# Mutating a minibinder against ribosomal silencing factor RsfS

The target is ribosomal silencing factor RsfS from unclassified Ignavibacteriota.

Target sequence: MILTKKKKYSDSQKLAILCAQAAQDKLAENTVILDLHKIDIASSNFIVVCDCKSTVQVKSVADNILNNIVDHDLPKPKLEGMETAEWVILDFFDVVVHIFISELRSYYKLEKLWADSEFYVVNDDAELEETSYSDLKIEIENAIDEE

Starting binder: MDRKEKVKLIFKKINEIEIFPRFAKVILQLALQIILDRDEDDEDDDEIIERKKEVLKKYGKDNGDRIVFRLIELMKKYDLDEVEESIDKILERQ

Modelled complex:
């Protein structure tokens, strides 16, 4: 997993992309980046959200992100929730990563809190592709049977 | 100040509470949004808040947990002035 070198992205965008790619590499589902720059009540500019089928997978996703942070000499995040791995937060200050087991993602509906933000997914070329809360909600509801 | 503006103010003040881990801040902000959006006849929102409170016990710190639970109880009563006052006392000490 490599940090994107594309000059069009800010350092925080590059970090969010790296985290999303590292999550997808461990088969995390429904990985999205929320851009909060236009949201005056937000304290961070980016949130990354994904879900996993098991606590083992949640730990694997979190560990892969942490390994990539070390490999790229990036600052370490504050880590919360690793002991139970039902909901893990990696807090890089300007970027905050949320890794849920799928049941808890559906329960908390964190994206609803930020539904007015700009939503992105990361494609195979490490580029942001715009989506929306409405499209994401439909995709999450329909994805339950893909396994 | 109308309710929407009060809610936004409290939301922003939660971000400033240094003793709260990120979990606690997110849970309080989710609770605040649920209470703001709540249908008056929908008691399921109270159950959702209590469930989130139990999850917070699992992940939170002892002192932060007690304060967070009290704030959630005030939010359930729609006592936003008391919620803000309690947060202001926390912020004054840091």
């Amino acid at each position: 997993m490599i940090l994107t070198k594309k000059k069009k992205y800010s350092d925080s965008q590059k970090l969010a992309i790296l985290c999303a790619q590292a999550a997808q590499d461990k088969l995390a589902e429904n990985t999205v980046i929320l851009d909060l720059h236009k949201i005056d009540i937000a304290s961070s500019n980016f949130i990354v959200v994904c879900d996993c089928k098991s606590t083992v997978q949640v730990k694997s996703v979190a560990d892969n992100i942490l390994n990539n942070i070390v490999d790229h000499d990036l600052p370490k995040p504050k880590l919360e929730g690793m002991e139970t791995a039902e909901w893990v937060i990696l807090d890089f200050f300007d970027v905050v990563v949320h890794i849920f087991i799928s049941e808890l993602r559906s329960y908390y509906k964190l994206e609803k809190l930020w539904a007015d933000s700009e939503f992105y997914v990361v494609n195979d070329d490490a580029e942001l592709e715009e989506t929306s809360y409405s499209d994401l909600k439909i995709e999450i509801e329909n994805a339950i049977d893909e396994e | 100040m109308d309710r929407k503006e009060k809610v936004k103010l409290i939301f922003k003040k939660i971000n400033e509470i240094e003793i709260f881990p990120r979990f606690a801040k997110v849970i309080l902000q989710l609770a605040l949004q649920i209470i703001l959006d709540r249908d008056e006849d929908d008691e399921d929102d109270d159950e959702i808040i209590e469930r989130k409170k139990e999850v917070l016990k699992k992940y939170g710190k002892d002192n932060g947990d007690r304060i967070v639970f009290r704030l959630i109880e005030l939010m359930k009563k729609y006592d936003l002035d008391e919620v803000e006052e309690s947060i202001d006392k926390i912020l004054e000490r840091q």

All structures and binding effects here are computed, not measured.

## Around target Tyr107, Tyr108 and Trp87

Trial 1 makes K52R/K76D in the binder. Lys52, in helix 3, lies against target Tyr108, while Lys76 has no lasting contact. With these mutations, binding is likely to be better. Arg52 rests on target Tyr107 and hydrogen bonds to its backbone, and binder Asp37 gains a salt bridge to target Lys112. Arginine's broad, donor-rich tip may explain the gain, though Asp76, also without contacts, could contribute indirectly. This becomes the working design.

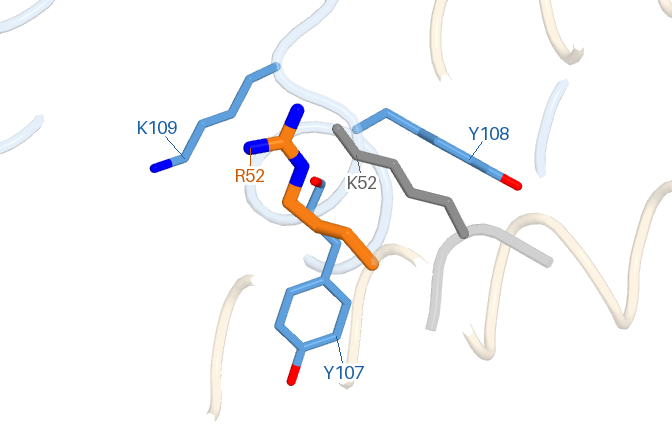
K52R near target Tyr107, Tyr108 and Lys109, with the old binder overlaid on the new pose; in close-ups the old side chain is gray, the new one orange and target residues blue. In every panel, a dashed line is a polar contact in that particular model; the text follows the consensus of the predictions, so the two can differ.

Trial 2 makes F23N/I27N/L56Y. In helix 2, Phe23 covers target Glu80, Trp87 and Ile89, and Ile27 also meets Trp87. Leu56 touches target Tyr108. In this variant, the predicted bond with the target is far weaker than in the working design. None of the new residues holds a contact, and the binder shifts. Small, polar asparagines are probably poor partners for this largely hydrophobic strand surface. The mutations are dropped.

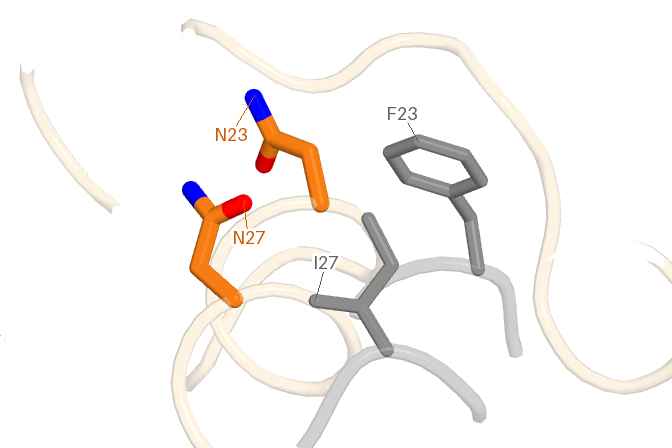
F23N/I27N, with the old binder overlaid on the new pose and no target residues drawn.

## The patch at target Ile41, Leu113 and Trp114

Trial 3 makes F11W/R51Y/L56P. Phe11, in helix 1, sits against target Ile41, Leu113 and Trp114. Arg51 touches target Tyr107, and Leu56 touches Tyr108. The prediction is that these mutations make the binder bind much worse. Binder Trp11 keeps all three partners and Tyr51 reaches both target tyrosines, but Pro56 loses its contact. Proline lacks the backbone NH that a helix needs, so a disturbed helix 3 is a plausible cause. The working design stays.

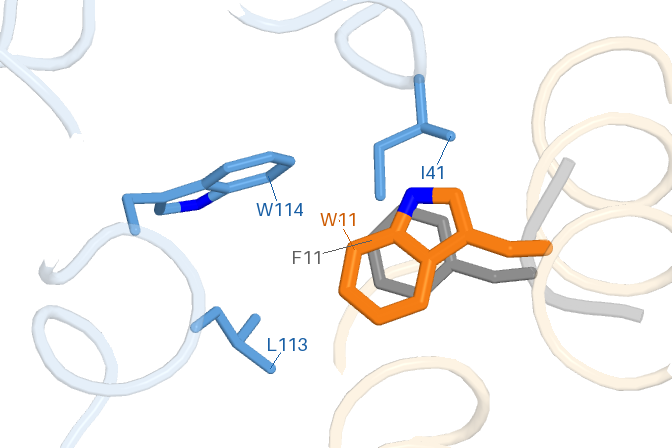
F11W with target Ile41, Leu113 and Trp114.

Trial 4 makes F11V/V55S, replacing the same phenylalanine and a valine that leans on target Tyr108. If both are changed, binding is likely to be far poorer. Binder Val11 reaches only target Ile41. Ser55 hydrogen bonds to target Tyr108, while Arg51 loses Tyr107. Both mutations remove nonpolar surface, for which one hydrogen bond may be poor compensation. Neither is kept.

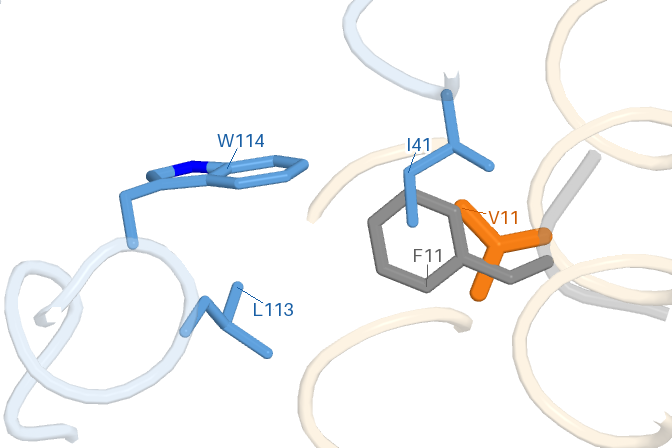
F11V with target Ile41, Leu113 and Trp114.

## The target's strands and their surroundings

Trial 5 makes K8R/F23M/E54Q. Lys8 and Glu54 have no stable contacts in the working design. Phe23 covers target Glu80, Trp87 and Ile89, with a backbone hydrogen bond to Glu80. In this variant, the modelled bond is stronger than in the working design. Binder Arg8 forms a salt bridge with target Asp40, Met23 preserves the phenylalanine's contacts, and Gln54 makes none. The new charge pair may help, and flexible methionine appears to suit the strand surface, but their effects cannot be separated. All three are carried forward.

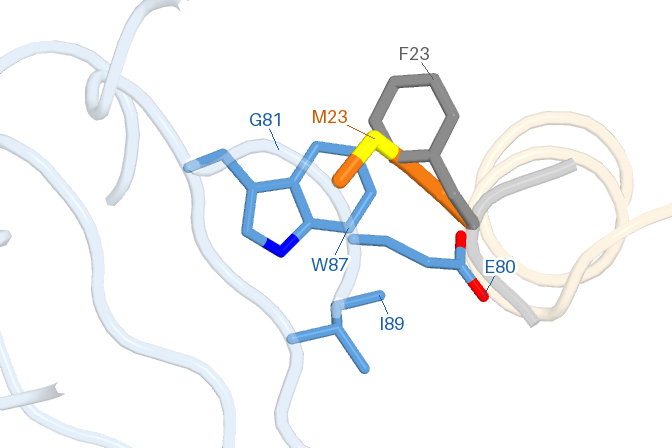
F23M with target Glu80, Gly81, Trp87 and Ile89.

Trial 6 makes R8I/L30M/Q33L. Arg8 pairs with target Asp40, Leu30 nestles among target Tyr108, Leu110 and Leu113, and Gln33 touches Leu113. These mutations are expected to make the binder bind worse. Binder Ile8 only grazes target Ile41, although binder Lys12 takes over the bridge to Asp40. Met30 trades target Leu113 for Trp87, and Leu33 adds target Lys112, which loses its bridge to binder Asp42. The rearranged packing and charge pairs may fit less well. The variant is set aside.

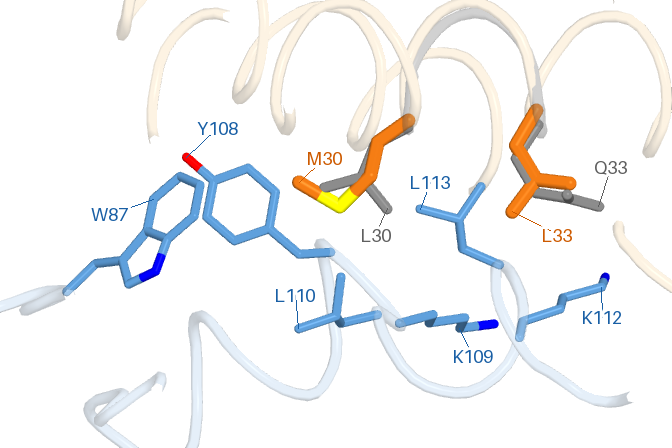
L30M/Q33L with target Trp87, Tyr108, Leu110, Lys112 and Leu113.

Trial 7 makes P21V/R22T/I27L. Pro21, in the loop before helix 2, brushes target Glu80, and Ile27 touches target Trp87 and Tyr108. Arg22 hydrogen bonds to target Ser43 and Ser44, lies along Ile89 and Val96, and forms a salt bridge with Asp91, while its backbone bonds to Glu80. With these three changes, binding is likely to be far poorer. No reliable pose emerges, so new contacts cannot be described. Threonine has neither arginine's reach nor its charge, making R22T a reasonable suspect. Nothing is kept.

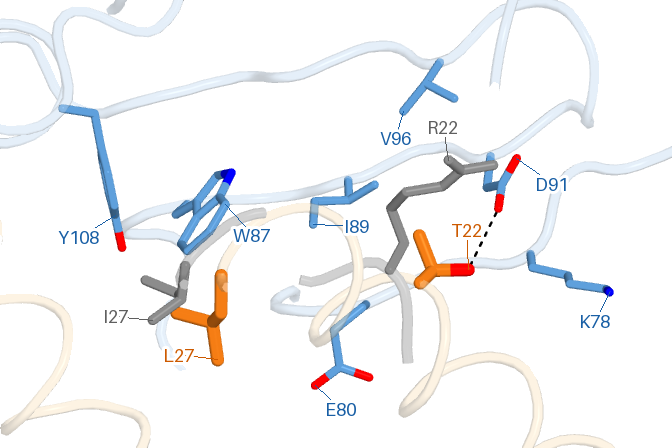
R22T/I27L with target Glu80, Trp87, Ile89, Asp91, Val96 and Tyr108.

Trial 8 makes R22M/L30W/I48L. Arg22 holds that same network, Leu30 meets target Tyr108, Leu110 and Leu113, and Ile48 skims target Lys109. In this variant, the computed bond is weaker than in the working design. Binder Met22 still covers target Ile89 and Val96 but loses both serines and Asp91. Trp30 meets target Tyr107 and Tyr108 but neither leucine, and Leu48 grazes Tyr107. Methionine seems to replace only arginine's nonpolar stem, and tryptophan may be too bulky at position 30. The mutations are discarded.

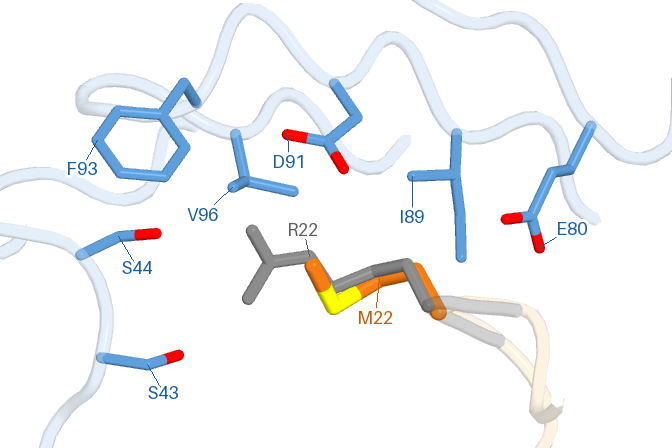
R22M with target Ser43, Ser44, Glu80, Ile89, Asp91 and Val96.

Trial 9 makes F11Y/R22A/R51E. Phe11 touches target Ile41, Leu113 and Trp114, Arg22 links the target's serines to its strands, and Arg51 rests on target Tyr107. The computation suggests that these mutations make the binder bind worse. Binder Tyr11 loses target Trp114, and Glu51 hardly reaches Tyr107. Ala22 retains only target Ile89 and the backbone bond to Glu80. Every replacement of Arg22 so far accompanies a predicted loss, which suggests that its polar network matters, though it is never changed alone. The working design stands.

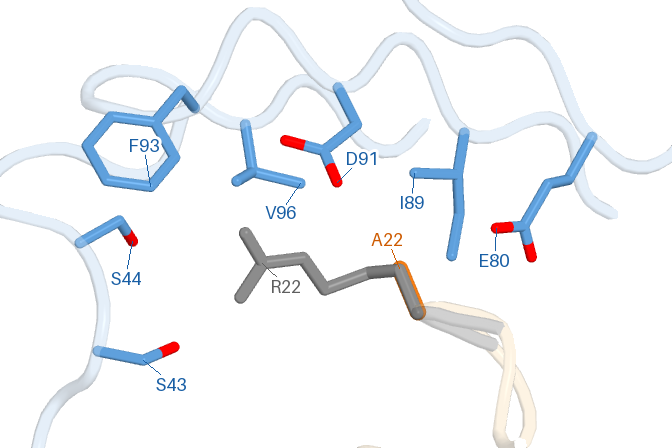
R22A with target Ser43, Ser44, Glu80, Ile89, Asp91 and Val96.

Trial 10 makes P21S/Y59K/N63L. Pro21 brushes target Glu80, while Tyr59 and Asn63, in helix 3, have no persistent contacts in the working design. If these are changed, binding is likely to be better. Binder Ser21 hydrogen bonds to target Glu80, Lys59 lies against target Trp87 and Tyr108, and Leu63 makes no contact. Serine supplies a donor that proline lacks, and lysine's long, positively tipped chain suits aromatic rings, so either could help. This becomes the working design.

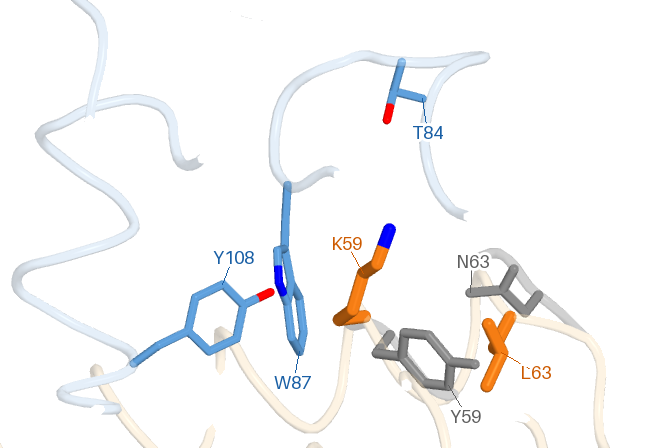
Y59K/N63L with target Thr84, Trp87 and Tyr108.

## Binder helix 1 and the acidic loop

Trial 11 makes I10L/F11I/D42S. Ile10 has no regular target partner, Phe11 touches target Ile41, Leu113 and Trp114, and the loop residue Asp42 pairs with target Lys112. In this variant, the predicted bond is about as strong as in the working design. Binder Ile11 touches only target Ile41, Leu10 and Ser42 make no contacts, and binder Glu43 now rests against target Lys137. The lost bridge may be dispensable because it is one of several nearby charge pairs. The mutations are not adopted.

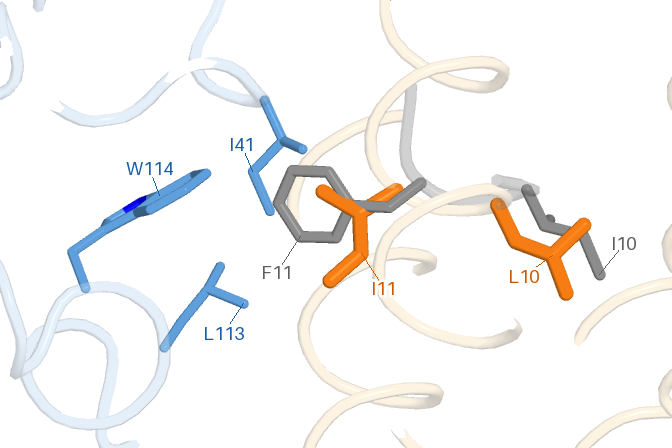
F11I/I10L with target Ile41, Leu113 and Trp114.

Trial 12 makes F11I/I35A/K53M. Of the old residues, only Phe11 steadily touches the target, through its usual three partners. These mutations are predicted to leave binding about the same. Binder Ile11 again keeps only target Ile41, and Ala35 and Met53 make no contacts. The ring's reach to target Leu113 and Trp114 appears to add little. The working design is unchanged.

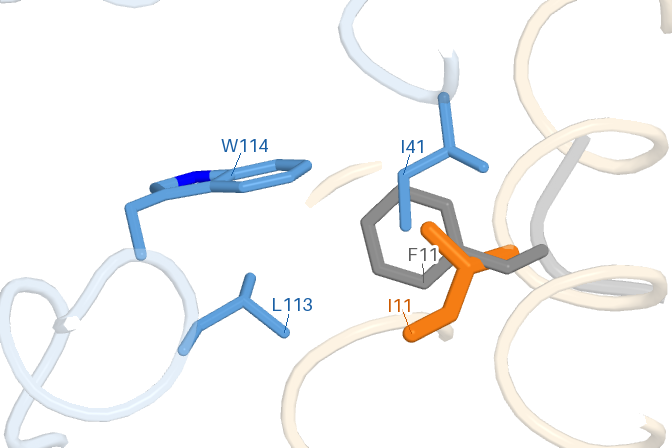
F11I with target Ile41, Leu113 and Trp114.

## Along binder helices 2 and 3

Trial 13 makes M23E/E43Q. Met23 covers target Glu80, Trp87 and Ile89, and Glu43 forms a salt bridge with target Lys137. With this pair, binding is likely to be poorer. Binder Glu23 keeps the same neighbours but puts a negative charge beside target Glu80, which loses its hydrogen bond to binder Ser21. Gln43 makes no contact. Repulsion and the missing bridge may both count. Neither mutation is kept.

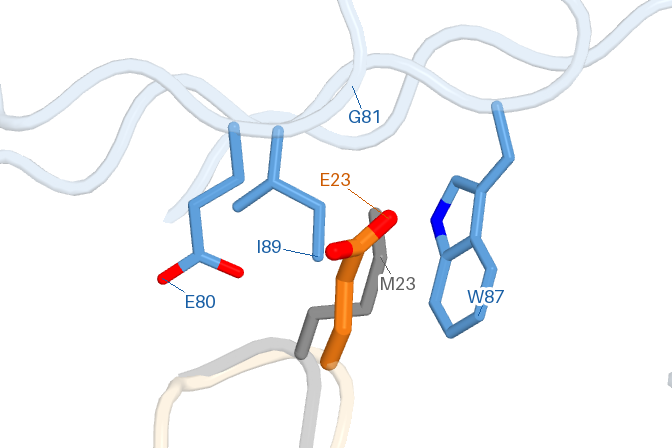
M23E with target Glu80, Gly81, Trp87 and Ile89.

Trial 14 makes Q29L/R52D. Gln29 skims target Leu113. Arg52 lies along target Tyr107 and Lys109 and bonds to the Tyr107 backbone, despite the like charge of nearby Lys112. In this variant, the modelled bond is far weaker than in the working design. Binder Leu29 still only skims Leu113. Asp52 hydrogen bonds to target Tyr107 but loses the packing, and binder Ile48 now meets that tyrosine. Arginine's length and backbone bond probably matter more than matching the target's local positive charge. The variant is dropped.

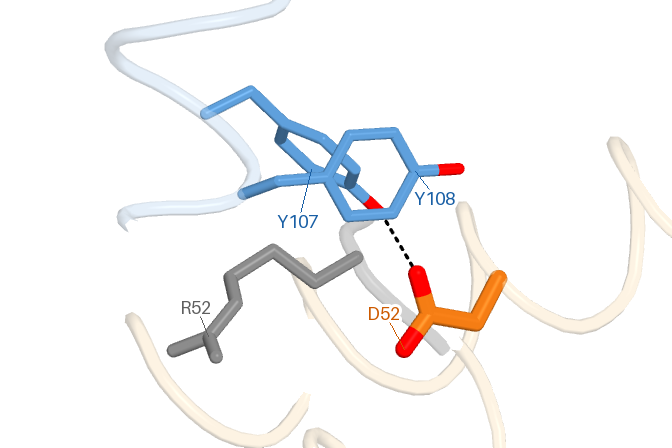
R52D near target Tyr107 and Tyr108, with the old binder overlaid on the new pose.

## Target Ile41 and its neighbours

Trial 15 makes F11I/K77N. Phe11 touches target Ile41, Leu113 and Trp114, and Lys77, in helix 4, has no stable contact. The prediction is that the binder binds about as well as before. Ile11 keeps only target Ile41, and Asn77 touches nothing. Isoleucine is thus tolerated in three combinations. Valine has the same single partner in trial 4, so the large predicted loss there may owe more to V55S, though valine's smaller size could also matter. The working design stays.

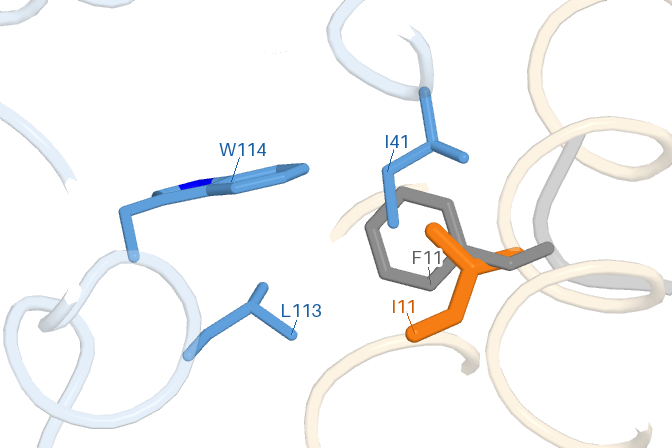
F11I beside target Ile41, Leu113 and Trp114.

## The target's aromatic rings

Trial 16 makes V55I/K59L. Val55 touches target Tyr107 and Tyr108, and Lys59 touches target Trp87 and Tyr108. If both are changed, binding is likely to be poorer. The new residues keep the same partners, and binder Arg51 even gains a salt bridge to target Glu103. The contacts do not explain this result, and the pair is not kept.

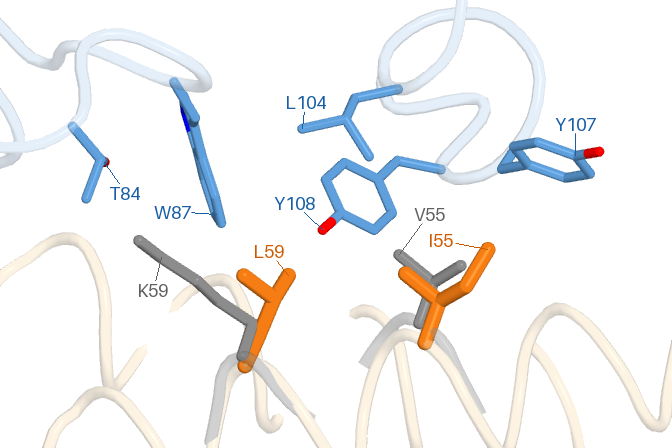
V55I/K59L with target Thr84, Trp87, Leu104, Tyr107 and Tyr108.

Trial 17 makes M23K/L56I. Met23 covers target Glu80, Trp87 and Ile89, and Leu56 touches target Tyr108. In this variant, the computed bond is weaker than in the working design. Both new residues keep those contacts, and Lys23 adds a hydrogen bond to the backbone of target Trp87. However, binder Ser21 loses its bond to target Glu80, and Val26 loses target His98, as in trial 13. Either charge at position 23 may unsettle this largely nonpolar site. The mutations are dropped.

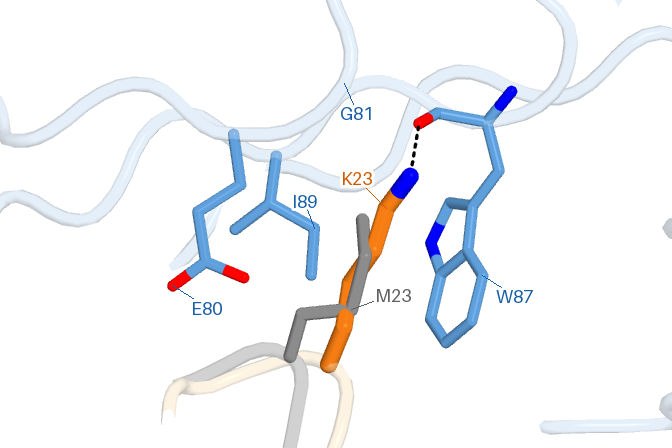
M23K with target Glu80, Gly81, Trp87 and Ile89.

## What RsfS wants from a binder

The best design overall comes from trial 10 and carries K8R/P21S/F23M/K52R/E54Q/Y59K/N63L/K76D. It is predicted to bind far better than the starting binder, with a confidently modelled interface.

Final binder: MDRKEKVRLIFKKINEIEIFSRMAKVILQLALQIILDRDEDDEDDDEIIERRKQVLKKKGKDLGDRIVFRLIELMDKYDLDEVEESIDKILERQ

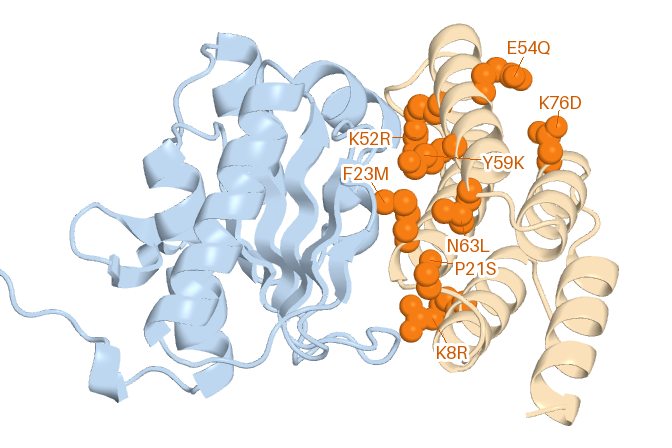
The final complex, with the target pale blue, the binder pale orange and side chains that differ from the start as orange spheres.

Because mutations are always combined, preferences at single positions are inferences. On the target's strands, the predictions favor arginine at binder position 22, whose stem covers target Ile89 and Val96 while its tip engages Ser43, Ser44 and Asp91. They favor a sizeable nonpolar residue at binder position 23, isoleucine at 27 against target Trp87, and a small donor at 21 for target Glu80.

Around target Tyr107 and Tyr108, they favor binder Leu30, Val55 and Leu56 for packing, with long, basic side chains at 52 and 59. At target Ile41, phenylalanine or isoleucine serves at binder position 11, and binder Arg8 pairs with target Asp40. Acidic binder residues complement the target's lysines at the rim, though the Asp42 bridge seems optional.

The predictions discourage replacing binder Arg22, placing a charge at 23, putting small polar residues at 23, 27 or 55, shortening 52 to aspartate, and inserting proline into helix 3. Added contacts alone are no assurance of better predicted binding.